The target is a PH domain-containing protein from the root-knot nematode Meloidogyne javanica, and the binder is a nanobody. All structures and binding changes here are computed, and none is confirmed by measurement.

Target sequence: MSSLIKEGFIQRYKAGFLISNKWKSNYVVLYSDSTLAFFNNRGDGRPVETIYLKNVVPYTCVGFMCDRMPVRRPSLPQGVAVQRLVGIGMDPQASKVHWILFPSEQIL

Starting nanobody, numbered sequentially along the chain: QVQLVESGGGLVQTGDSLRLSCAASGRTKNIYGMGWFRQAPGKERELVAAIIIDSGSTYYADFAKGRFTISRDNAKNMLYLRMSSLKPEDTAVYYCAAKYFYSTVSRAEYYAYWGQGTQVTVSS

This is the structural model for those sequences.
Amino acid sequence: MSSLIKEGFIQRYKAGFLISNKWKSNYVVLYSDSTLAFFNNRGDGRPVETIYLKNVVPYTCVGFMCDRMPVRRPSLPQGVAVQRLVGIGMDPQASKVHWILFPSEQIL
Amino acid sequence: QVQLVESGGGLVQTGDSLRLSCAASGRTKNIYGMGWFRQAPGKERELVAAIIIDSGSTYYADFAKGRFTISRDNAKNMLYLRMSSLKPEDTAVYYCAAKYFYSTVSRAEYYAYWGQGTQVTVSS
């Protein structure tokens, strides 16, 4: 049984036609099996997205290194430092990327 | 977004030399590494040699050390593999590949773009 290692609020990028606020708050939980689960609200029973981090570490970029990914990173909210950005690519072409803004530049 | 086209393969005899070429075009900015991989029938694709673009550092599979040389012409966006002392076990399709992420250059699954391959056949 996996155990909880860390949890908290982050912003996750949501792109789409007519979406005016592209950065949405999610509650994220990191489990001991390297599962990162995203929830719309704290206390929700089922995640809206799950990522097995061990499989995607080679495609993950932090901060200004996100500009070296095979795809263009999203625009950041006004006044937000790029050091808060993490891009989790899901494959070597980054055909799918989970863009996450952490509340602090110190992500670890 | 990157196109890779290999050339220079063919039928050669044991002991011969051969140079493979790979022309890269498209969005080649920020490529971190390029490599040559090979795949013989019924076998998994394996690293032959790789180069990190910015540093020029090279990496070779054990079977390639002393016989094969990877090099790059930055001005022409060309990658080369010079193969000497060829053996029948070098018979394979040879692939050029490019990667953007800073992960190891030896793992094929970390490469984003691949050429269609060029056949090298080494007869006894």

The nanobody sits against the target mainly through CDR3. Its Phe101 lies among the target's Pro58, Tyr59, Cys61, Met69, Pro70 and Pro92, while Tyr102 reaches Met65 and Arg68. From CDR1, Arg27 hydrogen-bonds to the target's Pro70 backbone and Asn30 rests against Arg68. Each round makes replacements in the nanobody and compares the variant with the incumbent, the best design so far.

Round 1 tries Y100M in CDR3, where Tyr100 rests on the target's Pro70. True or false: Y100M is expected to impair recognition of the target.

Prediction: False; recognition would improve, and the variant becomes the incumbent. Met100 still rests on Pro70. The binder's Asn30 gains contact with Pro70 and Phe101 with Ala94, while Arg27 loses its hydrogen bond and Tyr102 leaves Arg68. Flexible methionine may let the loop settle more comfortably.

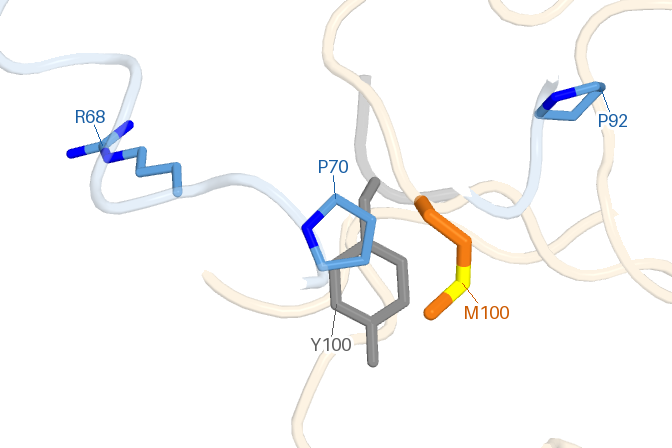
Y100M beside target Arg68, Pro70 and Pro92, with the old side chain gray, the new one orange and the target's residues blue. Here and below, any dashes link polar atoms that lie close in one sampled model; the text counts only contacts that most of the models share.

Round 2 tries N30K+T104D. Asn30 now touches the target's Pro70 and hydrogen-bonds to its backbone, while Thr104 in CDR3 has no lasting contact. What is the predicted impact on binding strength?

Prediction: Binding strength increases, and both replacements are kept. Lys30 stays against Pro70 and hydrogen-bonds to the backbone of target Asp67 and Met69; Asp104 makes no lasting contact. Lysine's reach may help, but the two effects cannot be separated.

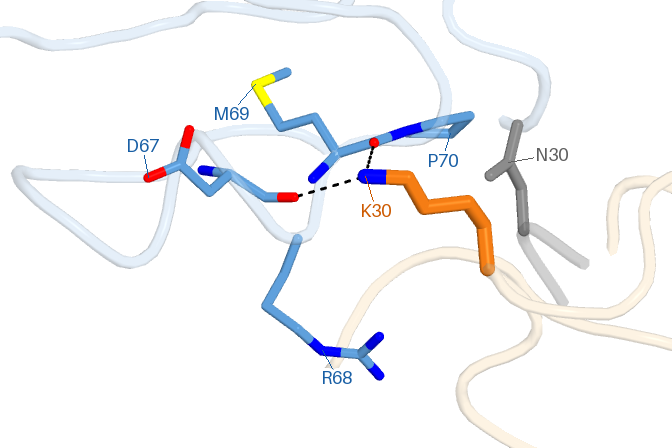
N30K with target Asp67, Arg68, Met69 and Pro70.

Round 3 tries Y102R+S103T in CDR3. Tyr102 by now only grazes the target's Pro58, and Ser103 lies against it. Is this variant a stronger binder in the model?

Prediction: Yes, stronger, and both replacements join the incumbent. Thr103 keeps the Pro58 contact, while Arg102 comes close to the target's Arg68. Neighboring positive charges would normally repel, so the contacts do not explain the gain.

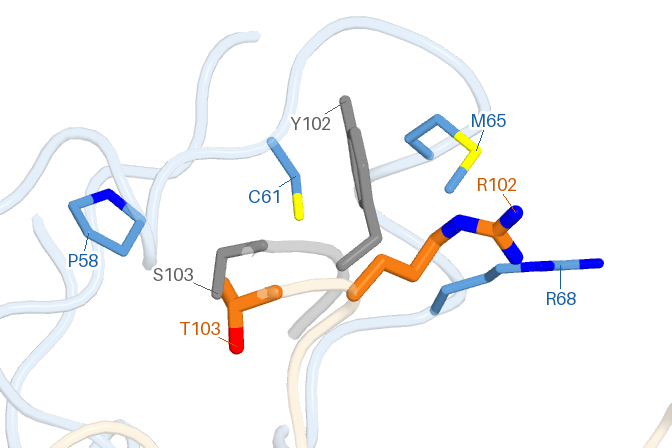
Y102R+S103T with target Pro58, Cys61, Met65 and Arg68.

Round 4 tries Y111V+Y113F in CDR3. Tyr111 brushes the target's Pro92, and Tyr113 leans on Gln93. Is this variant predicted to be the better binder?

Prediction: No, predicted worse, so the incumbent stays. Val111 skims Pro92 and Gln93, and Phe113 still leans on Gln93. With the contacts so similar, the cause is unclear; either tyrosine might help support the loop.

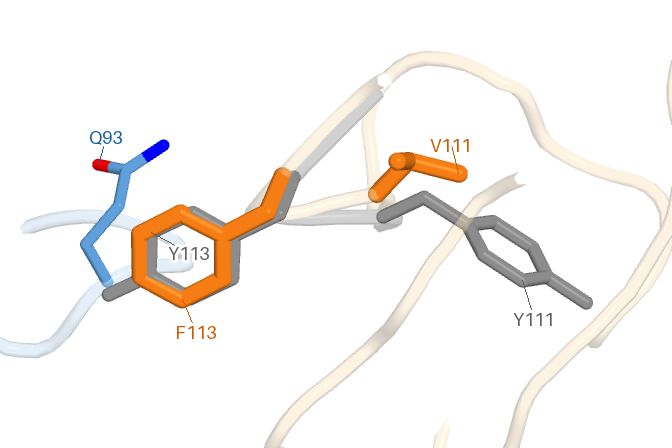
Y111V+Y113F with target Gln93.

Round 5 tries K29S in CDR1, where Lys29 has no stable contact with the target. True or false: K29S is expected to impair recognition.

Prediction: False; recognition stays about steady, and the replacement is not kept. Ser29 is also out of contact, which probably explains the tolerance. A salt bridge appears between the binder's Asp54 and the target's Arg68, without an evident benefit.

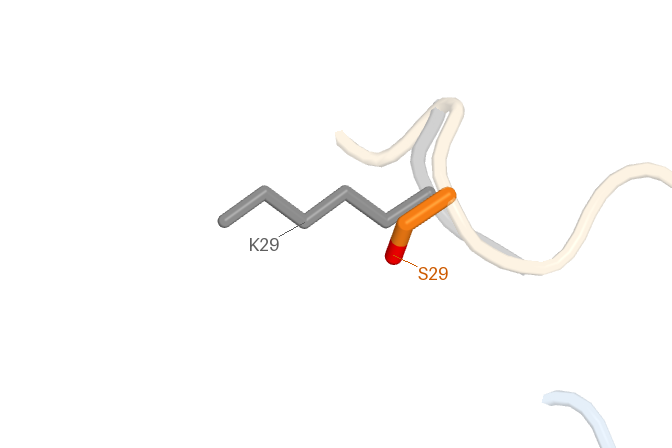
K29S, with no target residue near enough to draw.

Round 6 tries A108P at a CDR3 alanine that makes no lasting target contact. How does the modelled binding strength respond?

Prediction: It is essentially unaffected, and Ala108 remains. Pro108 does not engage the target either. Proline restricts the backbone, but this part of the loop seems to accept that without profiting from it.

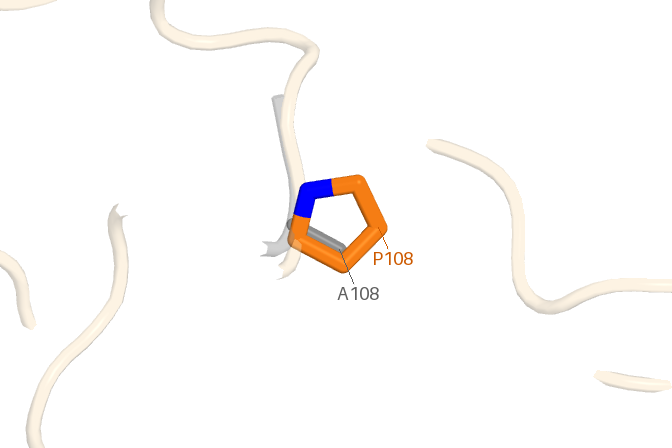
A108P, with no target residue within drawing range.

Round 7 tries F101M. In CDR3, Phe101 nestles among the target's Tyr59, Cys61, Met69, Pro70, Pro92 and Ala94. Is the F101M variant computed to bind more strongly?

Prediction: No, it is far weaker and is set aside. The model cannot place it reliably on the target, so there are no new contacts to read. Methionine is hydrophobic, but it probably cannot stand in for a flat, rigid ring among these prolines.

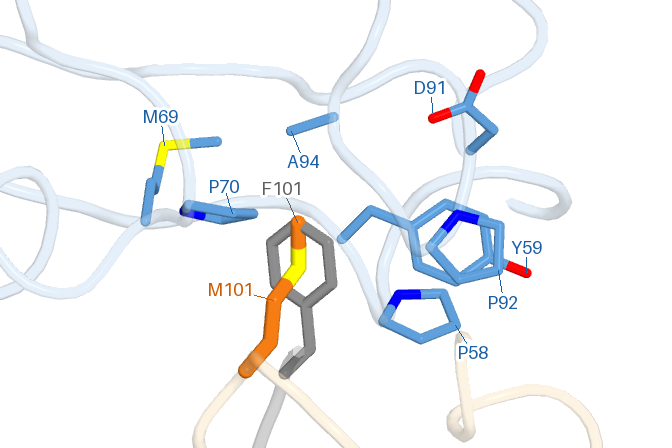
F101M with target Pro58, Tyr59, Met69, Pro70, Asp91, Pro92 and Ala94.

Round 8 tries K30Y+F101V. Lys30 touches the target's Pro70 and bonds to the backbone of Asp67 and Met69, while Phe101 occupies its hydrophobic pocket. Is this variant predicted to be the better binder?

Prediction: No, predicted far worse, and neither replacement is kept. No dependable binding arrangement emerges. Valine is much smaller than phenylalanine and may leave the pocket underfilled, although Tyr30 could share the blame.

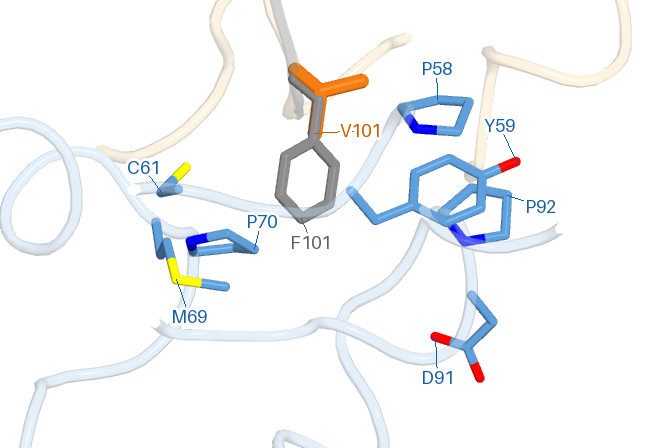
F101V laid onto the earlier design's pose, with target residues including Tyr59, Cys61, Met69, Pro70 and Pro92.

Round 9 tries F101E, replacing the ring that lies against the target's Tyr59, Met69 and their neighbors. True or false: F101E is expected to impair recognition.

Prediction: True, recognition would be severely impaired, and the incumbent stands. The variant's position on the target is uncertain. Glutamate would give up the ring and bring a charge into largely nonpolar surroundings, where shedding water is costly.

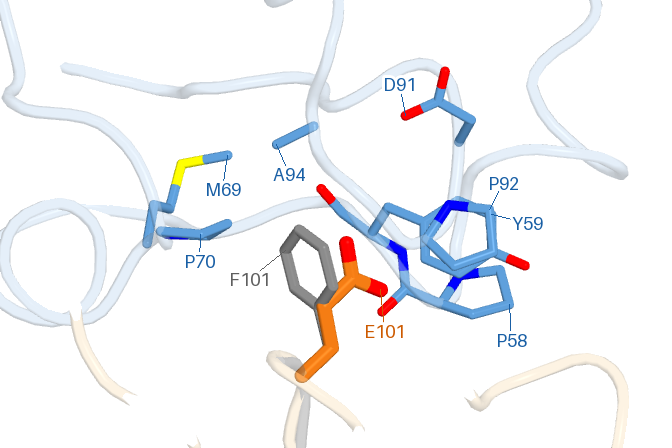
F101E overlaid on the earlier design's pose, with target residues including Tyr59, Met69, Pro70, Asp91 and Pro92.

Round 10 tries T103Y+Y111K in CDR3. Thr103 rests on the target's Pro58, and Tyr111 lightly touches Pro92. What is the predicted impact on binding strength?

Prediction: Binding strength decreases sharply, and the pair is dropped. The model finds no convincing complex. Tyrosine may be too bulky at 103, or lysine may fail to support the loop at 111; this round cannot tell which.

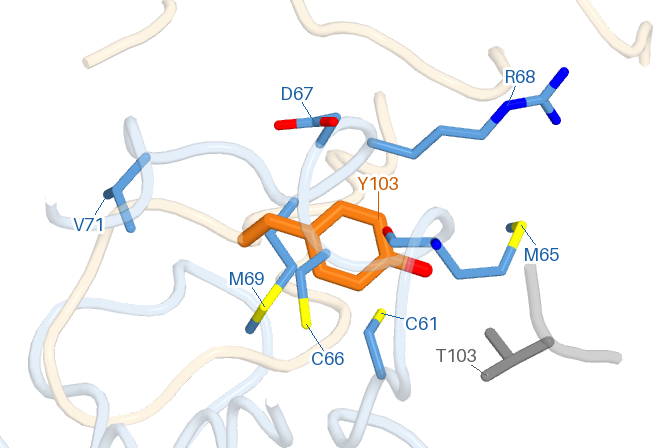
T103Y laid onto the earlier design's pose, with target residues including Cys61, Met65, Arg68 and Met69.

Round 11 tries F101L, at the phenylalanine lying between the target's Pro70 and Pro92. Is the F101L variant a stronger binder in the model?

Prediction: No, it is much weaker, so Phe101 stays. The variant cannot be placed with confidence. Leucine is often a mild substitute for phenylalanine, which suggests that this pocket depends on shape and size as well as hydrophobicity.

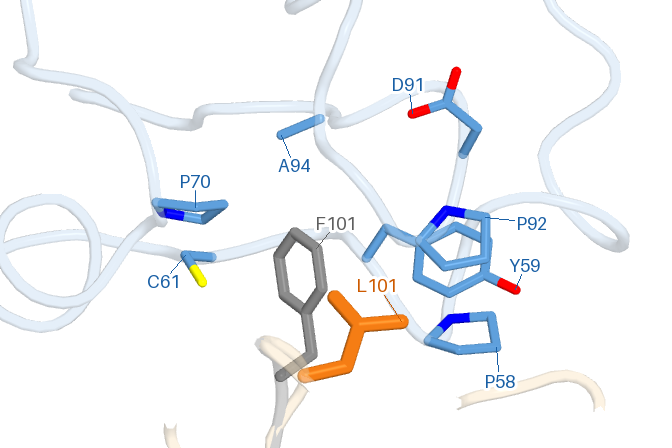
F101L set on the earlier design's pose, with target residues including Tyr59, Cys61, Pro70, Pro92 and Ala94.

Round 12 tries T103D+Y110V in CDR3. Thr103 touches the target's Pro58, and Tyr110 lies against both Pro58 and Tyr59. Is this variant predicted to be the better binder?

Prediction: No, predicted worse, and the incumbent holds. Both new residues keep those contacts, and the binder's Arg102 is no longer close to the target's Arg68. Charged aspartate may be a poor partner for nonpolar Pro58, but Val110 could also be responsible.

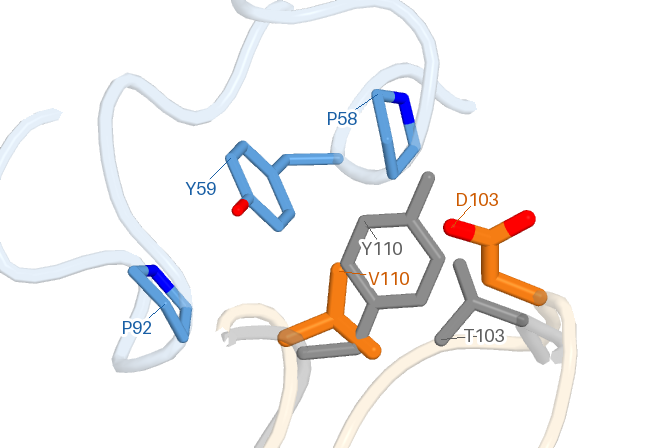
T103D+Y110V with target Pro58, Tyr59 and Pro92.

Round 13 tries F101I, where the ring touches the target's Tyr59, Cys61 and the rest of the pocket. True or false: F101I is expected to impair recognition.

Prediction: True, recognition would suffer greatly, and the replacement is discarded. Again no reliable complex is modelled. Isoleucine branches close to the backbone and probably lacks the ring's reach and broad face.

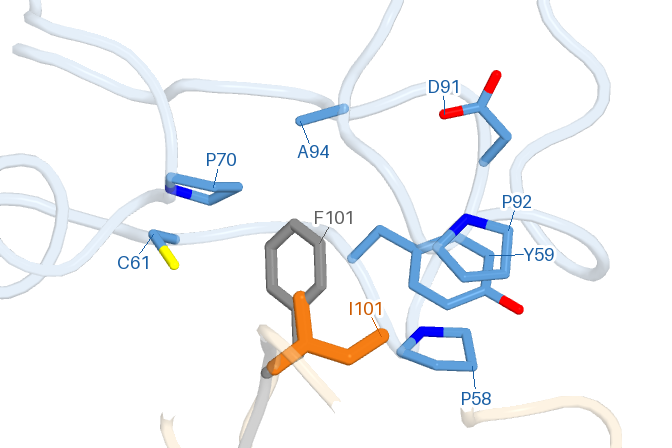
F101I laid onto the earlier design's pose, with target residues including Tyr59, Cys61, Pro70, Pro92 and Ala94.

Round 14 tries K30F in CDR1. Lys30 rests on the target's Pro70 and hydrogen-bonds to the backbone of Asp67 and Met69. How does the modelled binding strength respond?

Prediction: It hardly changes, and Lys30 is retained. Phe30 keeps the Pro70 contact without the hydrogen bonds. Either those bonds contribute little, or a ring against proline makes up for them.

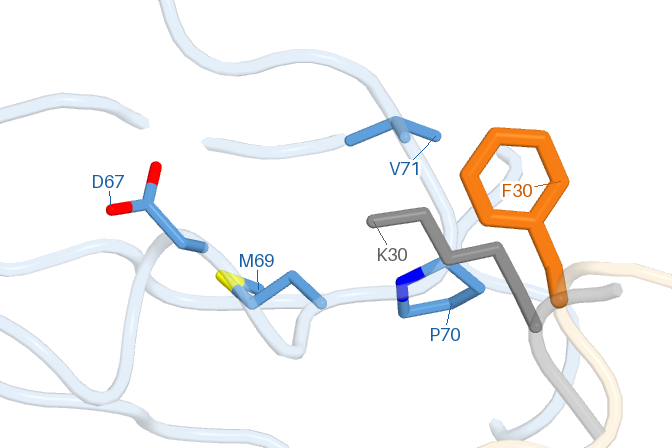
K30F with target Asp67, Met69, Pro70 and Val71.

Round 15 tries K30N+R102F. Lys30 touches the target's Pro70 and bonds to the nearby backbone, while Arg102 sits near the like charge of Arg68. Is this variant computed to bind more strongly?

Prediction: No, it is weaker, and the incumbent is unchanged. Asn30 keeps only the Pro70 contact, and Phe102 lies against target Cys61, Met65 and Arg68. Removing a like charge and adding packing are not enough here. Phenylalanine may suit this spot less well than arginine, or the shorter residue at 30 may be the cost.

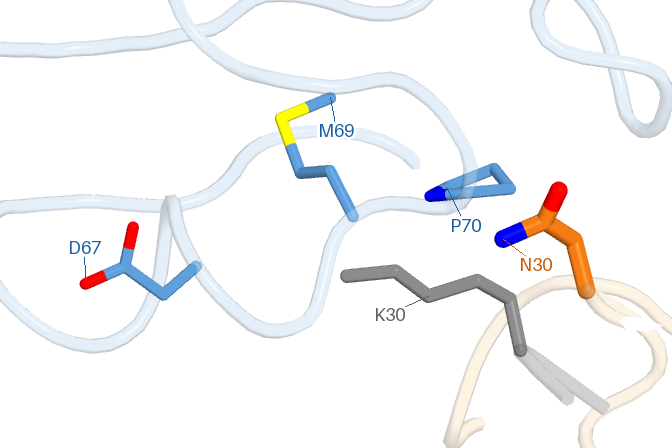
K30N with target Asp67, Met69 and Pro70.

Round 16 tries Y110S in CDR3, where Tyr110 lies against the target's Pro58 and Tyr59. Is the Y110S variant predicted to be the better binder?

Prediction: Yes, predicted far better, and it becomes the incumbent. Ser110 only skims Tyr59 and Pro92, but the interface shifts around it. The binder's Met100 gains contact with Gln93, and Arg102 forms hydrogen bonds with Arg68, including one between their backbones. Lys30 loses its hold on Asp67, Met69 and Pro70. Removing the bulky ring may let CDR3 seat itself better. Valine at 110 brought no gain, but it is larger than serine and came with T103D.

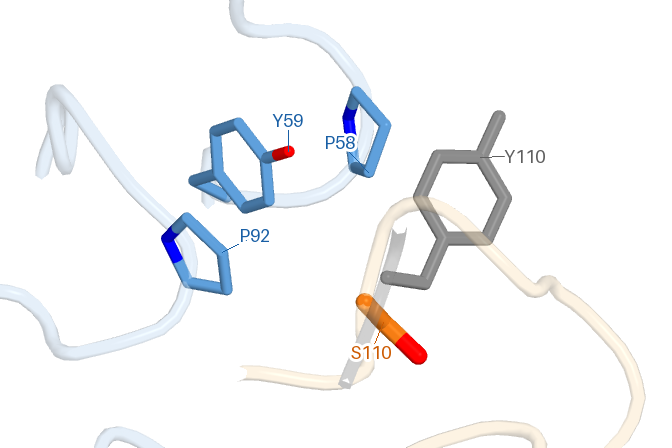
Y110S with target Pro58, Tyr59 and Pro92.

Round 17 tries Y111V+A112Q in CDR3. Tyr111 grazes the target's Pro92, while Ala112 fits against Pro92 and Gln93 and hydrogen-bonds to Gln93 through its own backbone. True or false: this pair is expected to impair recognition.

Prediction: True, recognition would be badly impaired, and both replacements are dropped. The model gives no trustworthy placement. Val111 still allowed a modelled complex in round 4, so crowding by glutamine is a plausible cause, though A112Q is not tested alone.

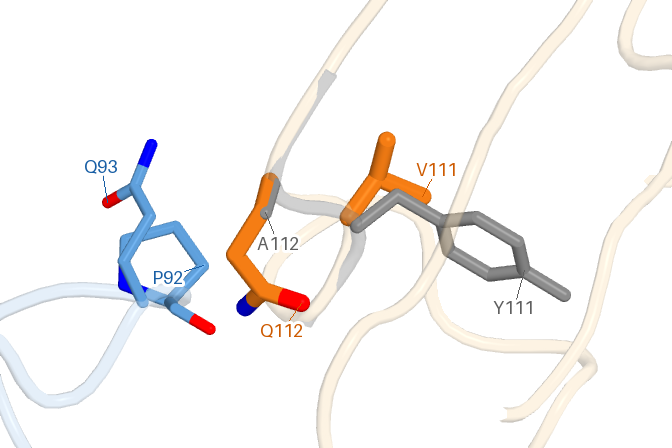
Y111V+A112Q laid onto the earlier design's pose, with target Pro92 and Gln93.

The best design overall comes from round 16 and carries N30K+Y100M+Y102R+S103T+T104D+Y110S. It is predicted to bind far better than the start, with a confidently modelled interface.

Final nanobody: QVQLVESGGGLVQTGDSLRLSCAASGRTKKIYGMGWFRQAPGKERELVAAIIIDSGSTYYADFAKGRFTISRDNAKNMLYLRMSSLKPEDTAVYYCAAKMFRTDVSRAESYAYWGQGTQVTVSS

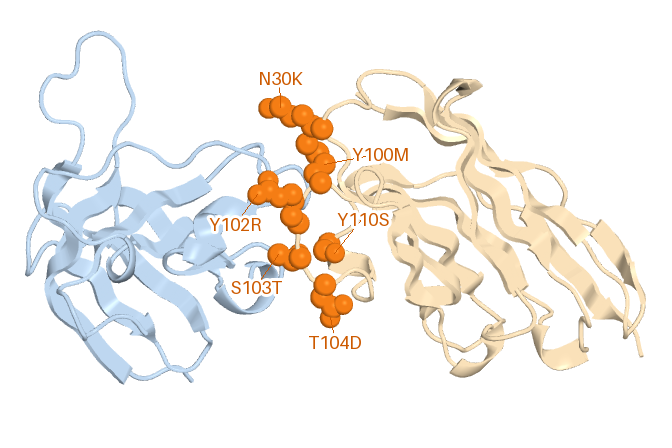
The whole final complex, with the target pale blue, the binder pale orange and the side chains that differ from the start as orange spheres.

Against this target, the predictions favor an interface carried by CDR3 and centered on Phe101, whose ring sits among the target's Tyr59, Cys61, Met69, Pro70, Pro92 and Ala94. Beside it, they favor flexible, nonpolar Met100 against Pro70 and Gln93. Arg102, which arrived together with Thr103, touches the target's Arg68 and hydrogen-bonds with it and with the Asp67 backbone. The binder's Glu109 rests on Pro58 and bonds to Tyr59 through its own backbone, while small Ala112 does the same with Gln93 and also touches Pro92. At 110, little serine is preferred to tyrosine, even though it touches the target less.

The predictions argue most clearly against aliphatic or charged replacements at 101. They also suggest caution with bulk or negative charge at 103, a larger side chain at 112 and the loss of Tyr111, although these are tested only in pairs. The single replacements tried at 29, 30 and 108 make little predicted difference.